A nanobody against a bleomycin resistance protein

The starting design is a nanobody that rests its three CDR loops and part of its framework on an aromatic-rich surface of a bleomycin resistance protein from Armatimonadota. The structures are models, so every effect on binding described here is a prediction rather than a measurement.

Target: MANSQPIQNVFPQLRITDWSRAHRFYVEGLGFQVDWIHRFAPDMPVFAQVSREGRALFLTEHAGDCQVGGAAYIVLDNLDAFYQEVCQRGVTQPEPPEETPWGRREMTLKDPDGNTLRFAAPLETQ

Starting nanobody: QVQLQESGGGLVQPGGSLRLSCAASGSIIFIFFMGWYRQPPGKQREWVATIRFGGTTYYADSVKGRFAISRDNAKNTVYLQMNDLKPEDTAVYYCNAGGPGRESWGQGTQVTVSS

Computed backbone of the complex, before any changes:
Amino acid sequence: MANSQPIQNVFPQLRITDWSRAHRFYVEGLGFQVDWIHRFAPDMPVFAQVSREGRALFLTEHAGDCQVGGAAYIVLDNLDAFYQEVCQRGVTQPEPPEETPWGRREMTLKDPDGNTLRFAAPLETQ
Amino acid sequence: QVQLQESGGGLVQPGGSLRLSCAASGSIIFIFFMGWYRQPPGKQREWVATIRFGGTTYYADSVKGRFAISRDNAKNTVYLQMNDLKPEDTAVYYCNAGGPGRESWGQGTQVTVSS
Repeated sequence: MANSQPIQNVFPQLRITDWSRAHRFYVEGLGFQVDWIHRFAPDMPVFAQVSREGRALFLTEHAGDCQVGGAAYIVLDNLDAFYQEVCQRGVTQPEPPEETPWGRREMTLKDPDGNTLRFAAPLETQ
Repeated sequence: QVQLQESGGGLVQPGGSLRLSCAASGSIIFIFFMGWYRQPPGKQREWVATIRFGGTTYYADSVKGRFAISRDNAKNTVYLQMNDLKPEDTAVYYCNAGGPGRESWGQGTQVTVSS
């Protein structure tokens, strides 16, 4: 069963330039799962969905879909646990989560294509 | 559920032209791409051309410059204009459409290029 959560109504779409590199970052490094991957022929661009804790993203190698350097803001239930897991996986070394003036803990990462991922949690659920 | 209905196949002489059509109906809200594949006699199905929802087109090397894919969004229809047809273009042509985790296929239309 690929997804037992309600279907997400809005999907952030991020441009990637190399699926293997993105897979290493998102899946191996951040613990996302690949929900599906599509390639209309060998050696053609990948279009994929990845998710973690029911938060899904599209990752696209198609140049016409969007450009590198995008961003996504992702709310998780327990940001400190996420941070510890990312550090243990050893693919990327983020700065620790910090408390923000607007009442959230946040942690920022850049993927290999310069896309900015902001992860957040309410102060009460870190 | 997306249903795909192809038309436009037939018999044509080498150097001739055909235009294939594929109309999509049903649950079309998440069609991110439409395209064409073909299965030549005794061979595996091979990709021909794709158009994505943003209008970007892709072609297999064997058909570049001879085939053109286009879309009429008002009719949810994709077209494959096939020019300068050659005997090796003989195949059953299949329309394909889909999006995240879901693909639909037409039943195919025969294109035969022969004298």

Numbering runs sequentially along each chain, not by an antibody scheme. On the target's strands, binder Phe32 and Phe33 of CDR1 lie against Phe47, Phe58 and His38, while CDR3 sets Pro100 on Trp36 and hydrogen-bonds to His38 through Glu103. The target's loop residue Phe40 is surrounded by the binder's Trp47, Thr50 and Tyr58, and its backbone hydrogen-bonds to framework Tyr37. In CDR2, Arg52 and Tyr58 hydrogen-bond to target His62, and Arg52 forms a salt bridge with target Asp65. Each mutant carries swaps in the binder and is compared with the template, the best design so far.

The first mutant, p.Arg52Lys with p.Arg102Lys, is predicted to weaken binding greatly. No reliable pose emerges, although both charges are conserved. Arg102 in CDR3 has no stable contact to lose, so the likelier cause is the loss of Arg52, whose broad guanidinium group engages target His62 and Asp65 together.

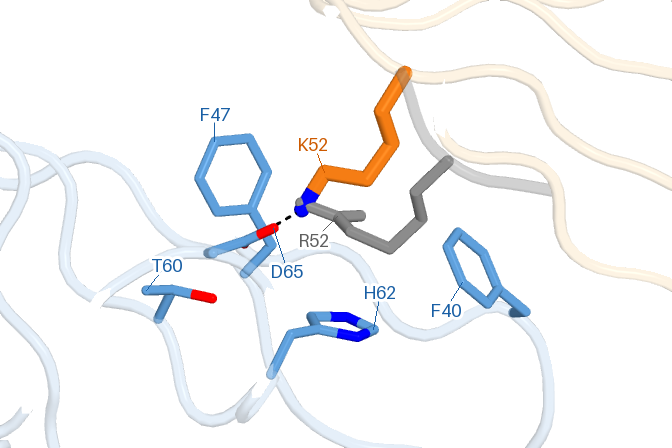
The p.Arg52Lys swap near target Phe40, His62 and Asp65, with the old side chain gray, the new one orange and target residues blue. In every panel, a dashed line is a polar contact in that particular model; the text counts only contacts that most of the models share.

In CDR3, p.Pro100Met and p.Glu103Tyr are predicted to strengthen binding greatly. Where proline reaches only target Trp36, the longer, flexible methionine also meets Phe11 and Phe58, plausibly filling space among the rings. Tyr103 trades the hydrogen bond to target His38 for packing, and binder Phe32 gains Trp36. The swaps share the credit, and this mutant becomes the template.

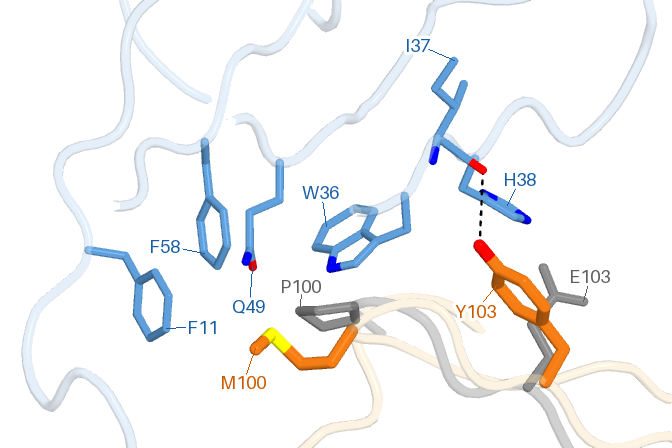
The p.Pro100Met and p.Glu103Tyr swaps with target Phe11, Trp36, His38 and Phe58.

Combining p.Phe33Arg, p.Arg52Ile, p.Thr56Val and p.Tyr58Trp is predicted to weaken binding sharply. The model cannot place this nanobody with confidence. Isoleucine cannot pair with target Asp65, and arginine replaces the ring on target His38, but neither effect can be separated from the changes beside target Gly64 and Phe40.

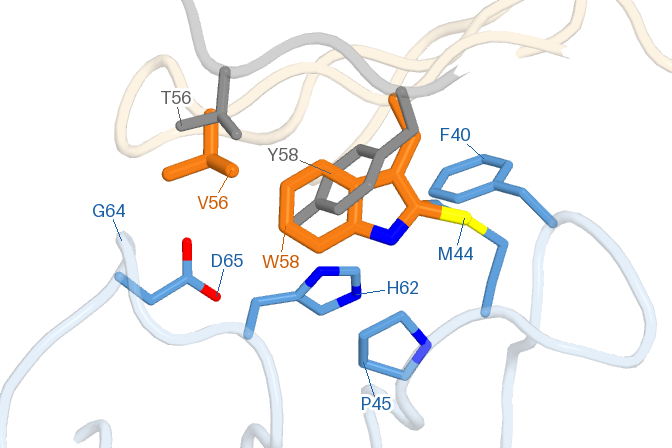
The p.Tyr58Trp and p.Thr56Val swaps with target Phe40, His62 and Gly64.

With p.Tyr58Asn and p.Tyr103Trp, the prediction is much weaker binding. The small, polar Asn58 gives up tyrosine's packing on target Phe40 and His62 and its hydrogen bond to the latter, touching Met44 instead. Trp103 still lies on target His38, and binder Phe33 and Arg52 pick up Phe40, evidently without compensating.

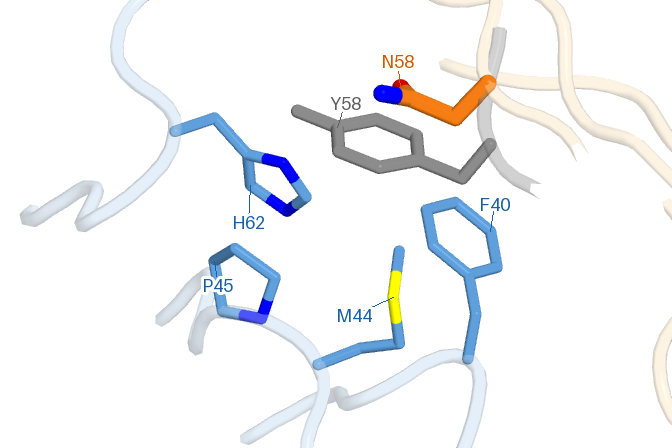
The p.Tyr58Asn swap with target Phe40, Met44 and His62.

The set p.Thr50Val, p.Thr56Leu, p.Tyr58Leu and p.Tyr103Gln is predicted to strengthen binding. Val50 stays on target Phe40 with a methyl in place of a hydroxyl, and Leu56 rests on target Gly64, which threonine only grazes. Binder Phe33 and Arg52 gain Phe40, and binder Phe53 reaches Asp65, although Arg52 loses its hydrogen bond to His62 and Gln103 scarcely meets His38. Leu58 moves to target Met44 just as Asn58 does, so losing tyrosine's contacts is tolerable in this setting. A more hydrophobic CDR2 may explain the gain, though no swap is isolated. This is the new template.

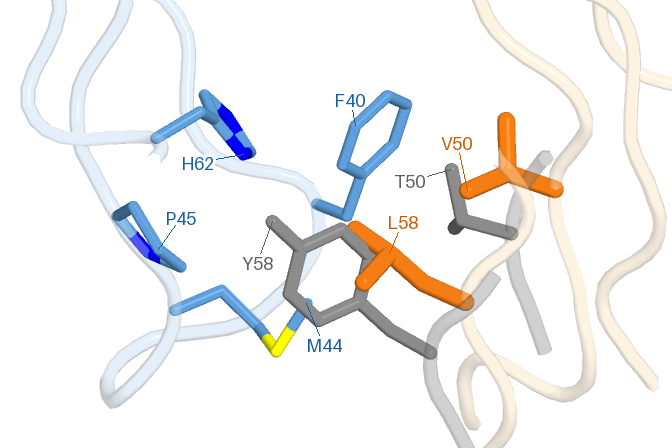
The p.Tyr58Leu and p.Thr50Val swaps with target Phe40, Met44 and His62.

Together, p.Phe30Leu, p.Arg52Glu, p.Met100Trp and p.Gly101Pro are expected to weaken binding severely. No dependable complex results. Glutamate would bring a negative charge toward target Asp65, tryptophan may crowd methionine's place by target Phe11 and Phe58, and proline restricts the CDR3 backbone.

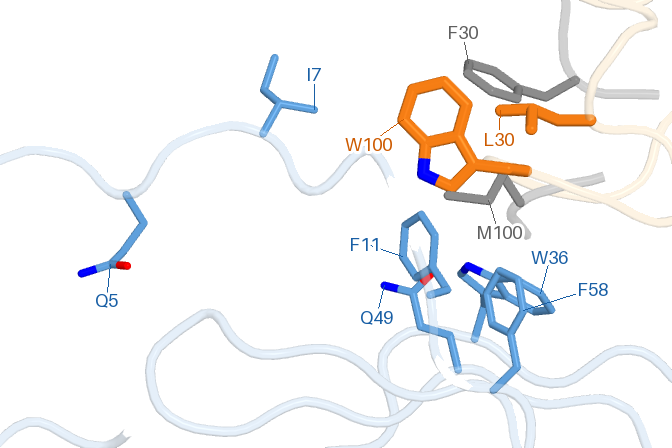
The p.Met100Trp and p.Phe30Leu swaps with target Ile7, Phe11 and Phe58.

The CDR2 pair p.Arg52His and p.Phe53Tyr is predicted to weaken binding considerably, and the pose becomes uncertain. Histidine is shorter than arginine and mostly neutral, making it a poor partner for target Asp65. Tyrosine adds a hydroxyl to a ring that lies against target Phe47 and Asp65 in the template.

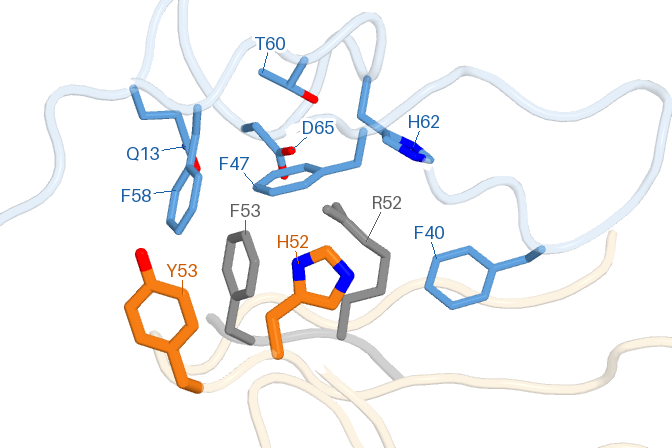
The p.Arg52His and p.Phe53Tyr swaps with target Phe47, His62 and Asp65.

Predicted binding weakens greatly with p.Arg52Ile and p.Met100Arg. The nanobody finds no convincing placement. These swaps remove the charge facing target Asp65 and introduce one beside target Phe11 and Phe58, so both may mismatch their surroundings.

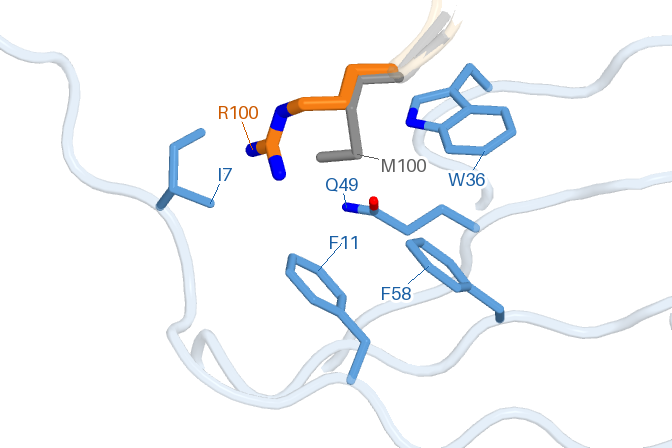
The p.Met100Arg swap, laid onto the earlier design's pose, with target Phe11, Trp36 and Phe58.

A mutant carrying p.Phe32Ile, p.Phe33Gln, p.Leu56Trp and p.Leu58Phe is predicted to bind far more weakly. Its position is unresolved. CDR1 loses the rings that cover target Trp36, Phe47 and Phe58 and target His38 and Phe40, and the added bulk near target Gly64 and Met44 apparently cannot replace them.

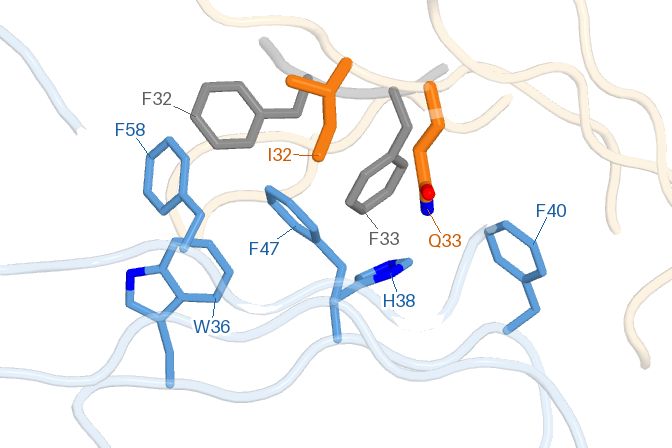
The p.Phe32Ile and p.Phe33Gln swaps with target Trp36, His38, Phe40, Phe47 and Phe58.

The swaps p.Phe30Tyr, p.Phe53Trp, p.Leu58Phe and p.Met100Gln are predicted to weaken binding substantially. Tyr30 no longer holds target Ile7, and Gln100 leaves target Phe11 and Phe58, only brushing Trp36. Trp53 keeps target Phe47 and exchanges Asp65 for Phe58, while the binder's new Phe58 stays on Met44. Both lost nonpolar contacts occur where polar groups enter, suggesting that these sites prefer hydrophobic side chains.

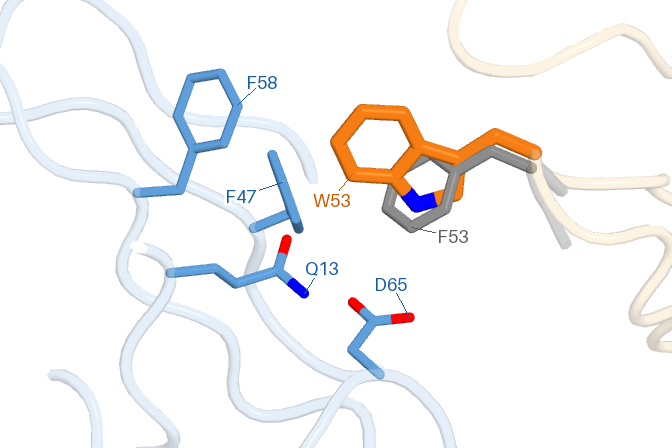
The p.Phe53Trp swap with target Phe47, Phe58 and Asp65.

In CDR1, p.Phe30Arg and p.Phe32Trp are computed to weaken binding markedly. The charged Arg30 loses target Ile7, and Trp32 retains target Phe47 and Phe58 but not Trp36. Binder Phe53 and Leu56 also part from Asp65 and Gly64, perhaps because the larger ring shifts the neighboring CDR2.

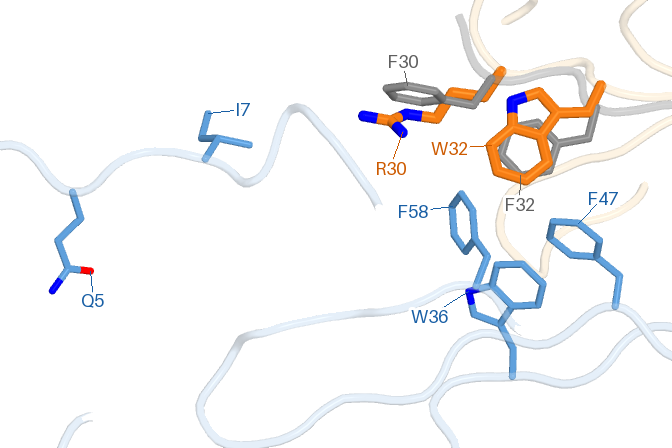
The p.Phe32Trp and p.Phe30Arg swaps with target Ile7, Trp36, Phe47 and Phe58.

For p.Phe30Met, p.Val50Ile, p.Arg52Tyr and p.Gly101Arg, the model predicts greatly weakened binding. It yields no trustworthy pose. The residues facing target Ile7 and Phe40 remain hydrophobic, but Tyr52 cannot form the salt bridge to Asp65, and a long side chain replaces the glycine beside Trp36.

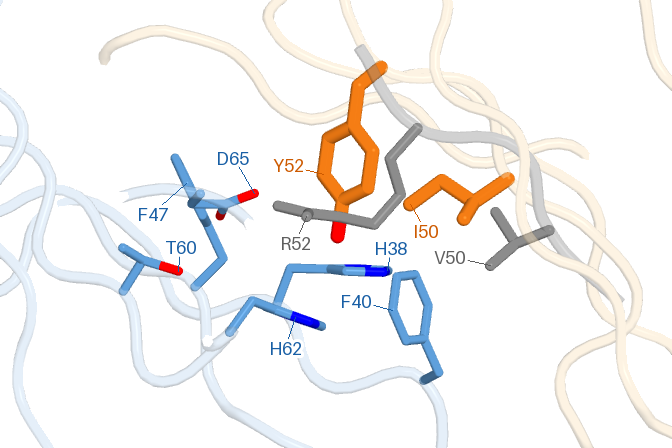
The p.Arg52Tyr and p.Val50Ile swaps with target Phe40, His62 and Asp65.

Pairing p.Arg52Leu with p.Phe53Tyr is predicted to weaken binding by a wide margin. Leu52 keeps target Phe40 but loses His62 and the salt bridge, and Tyr53 lets go of target Phe47 and Asp65. Closer packing of binder Gln103 on His38 does not appear to offset these losses.

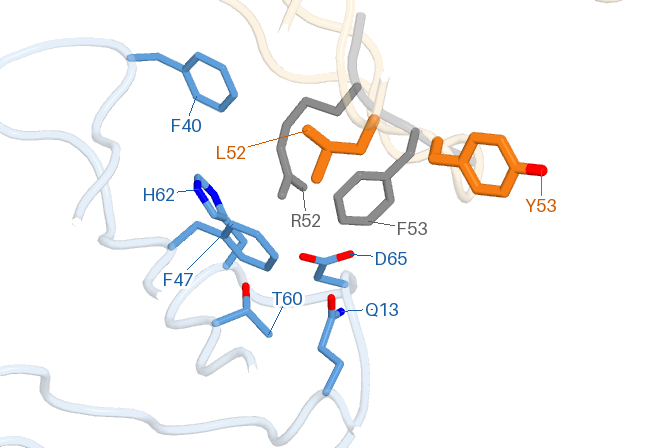
The p.Arg52Leu and p.Phe53Tyr swaps with target Phe40, Phe47, His62 and Asp65.

The combination of p.Phe30Ala, p.Phe33Leu, p.Arg52Lys and p.Gly101Trp is expected to weaken binding heavily. No clear binding mode appears. Lysine preserves the charge, but smaller CDR1 side chains probably cover target Ile7, His38 and Phe40 less well, and tryptophan may be hard to fit beside target Trp36.

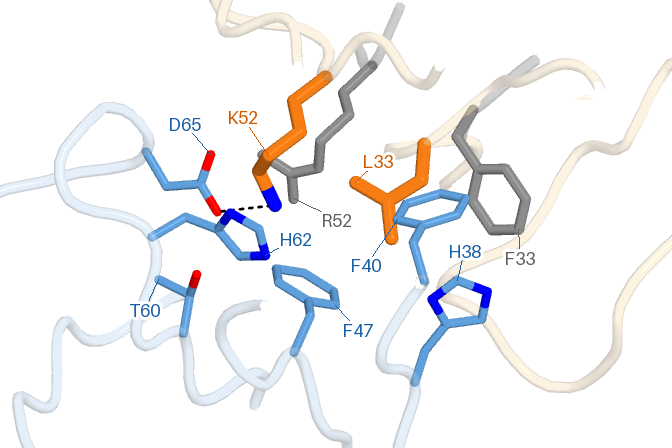
The p.Arg52Lys and p.Phe33Leu swaps with target His38, Phe40, His62 and Asp65.

With p.Arg52Lys and p.Phe53Tyr, binding is predicted to weaken. Lys52 keeps target Phe40 and the salt bridge to Asp65 but loses His62, and Tyr53 again has no lasting contact. This mutant differs from the His52 and Leu52 versions only at position 52, and its smaller loss suggests that the positive charge helps.

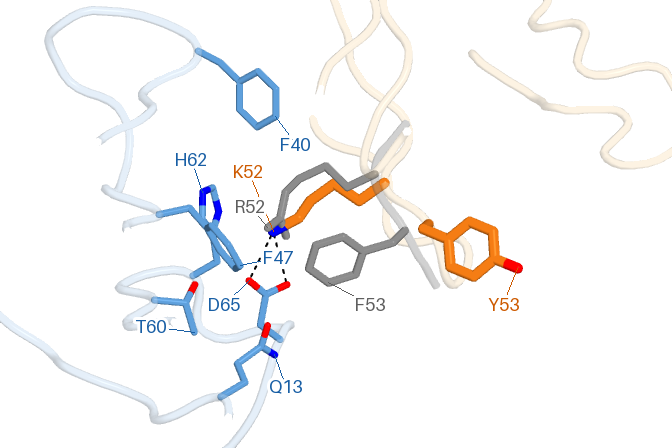
The p.Arg52Lys and p.Phe53Tyr swaps with target Phe40, Phe47, His62 and Asp65.

Introducing p.Phe32Leu, p.Arg52Lys, p.Leu56Tyr and p.Gly101Arg is predicted to weaken binding greatly. Leu32 keeps phenylalanine's partners, and Lys52 retains the salt bridge while trading target His62 for Phe47. Tyr56 adds target His62, Arg101 lies on target Asp35 and Trp36, and binder Gln103 hydrogen-bonds to His38. However, binder Phe53 loses Phe47 and Asp65, and binder Met100 loses Phe58. Those losses may matter, but the contacts do not clearly explain so large a fall.

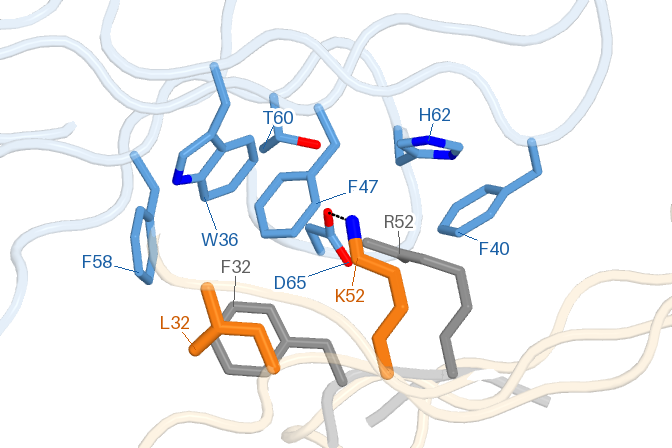
The p.Arg52Lys and p.Phe32Leu swaps with target Trp36, Phe47, Phe58, His62 and Asp65.

The swaps p.Phe32Leu, p.Val50Tyr, p.Arg52Pro and p.Gly101Ala are predicted to weaken binding steeply. The modeled placement is unreliable. Proline removes the partner of target Asp65 and may distort CDR2, while tyrosine may be too large for valine's place against target Phe40.

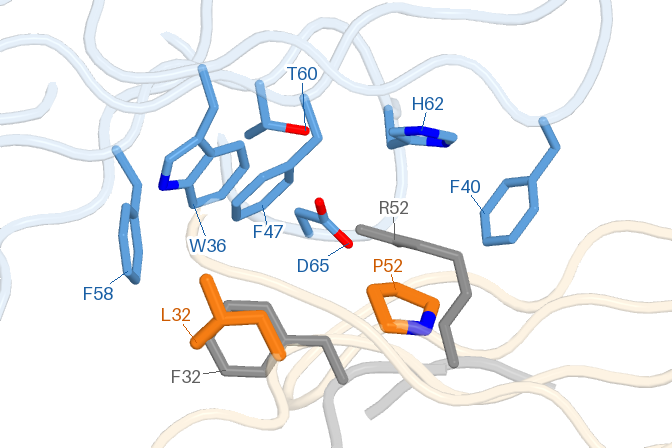
The p.Phe32Leu and p.Arg52Pro swaps with target Trp36, Phe40, Phe47, Phe58 and Asp65.

The best design overall is therefore the standing template, carrying p.Thr50Val, p.Thr56Leu, p.Tyr58Leu, p.Pro100Met and, by way of tyrosine, p.Glu103Gln. Its interface is modeled with confidence, and it is predicted to bind much more strongly than the starting design.

Final nanobody: QVQLQESGGGLVQPGGSLRLSCAASGSIIFIFFMGWYRQPPGKQREWVAVIRFGGLTLYADSVKGRFAISRDNAKNTVYLQMNDLKPEDTAVYYCNAGGMGRQSWGQGTQVTVSS

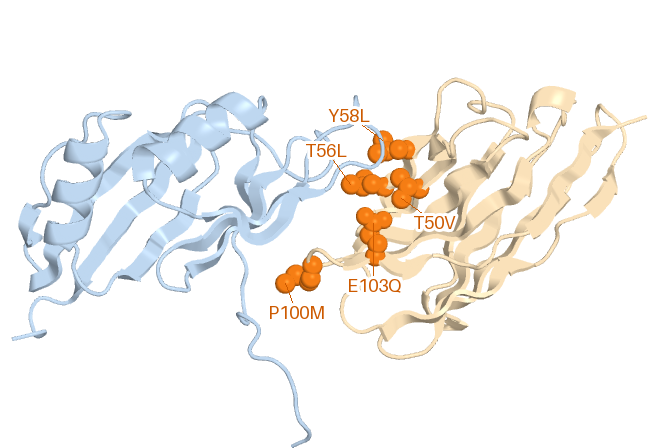
The whole final complex, with the target pale blue, the binder pale orange and side chains that differ from the start as orange spheres.

The predictions favor hydrophobic coverage of this target's aromatic surface, together with a well-placed positive charge. On the strands and nearby Ile7 and Phe11, they favor phenylalanine at binder positions 30, 32, 33 and 53 and a flexible methionine at 100. Around target Phe40, Met44 and Gly64, they favor aliphatic residues at 50, 56 and 58, alongside framework Tyr37 and Trp47, which no mutant alters. Arginine suits position 52, where it spans target Phe40 and His62 and pairs with Asp65, and every mutant lacking it is predicted to bind more weakly. Because the swaps always come in groups, these preferences remain inferences. The changes to avoid are replacing Arg52, putting polar or charged groups at 30, 33 or 100, and enlarging Phe32, Phe53 or Gly101.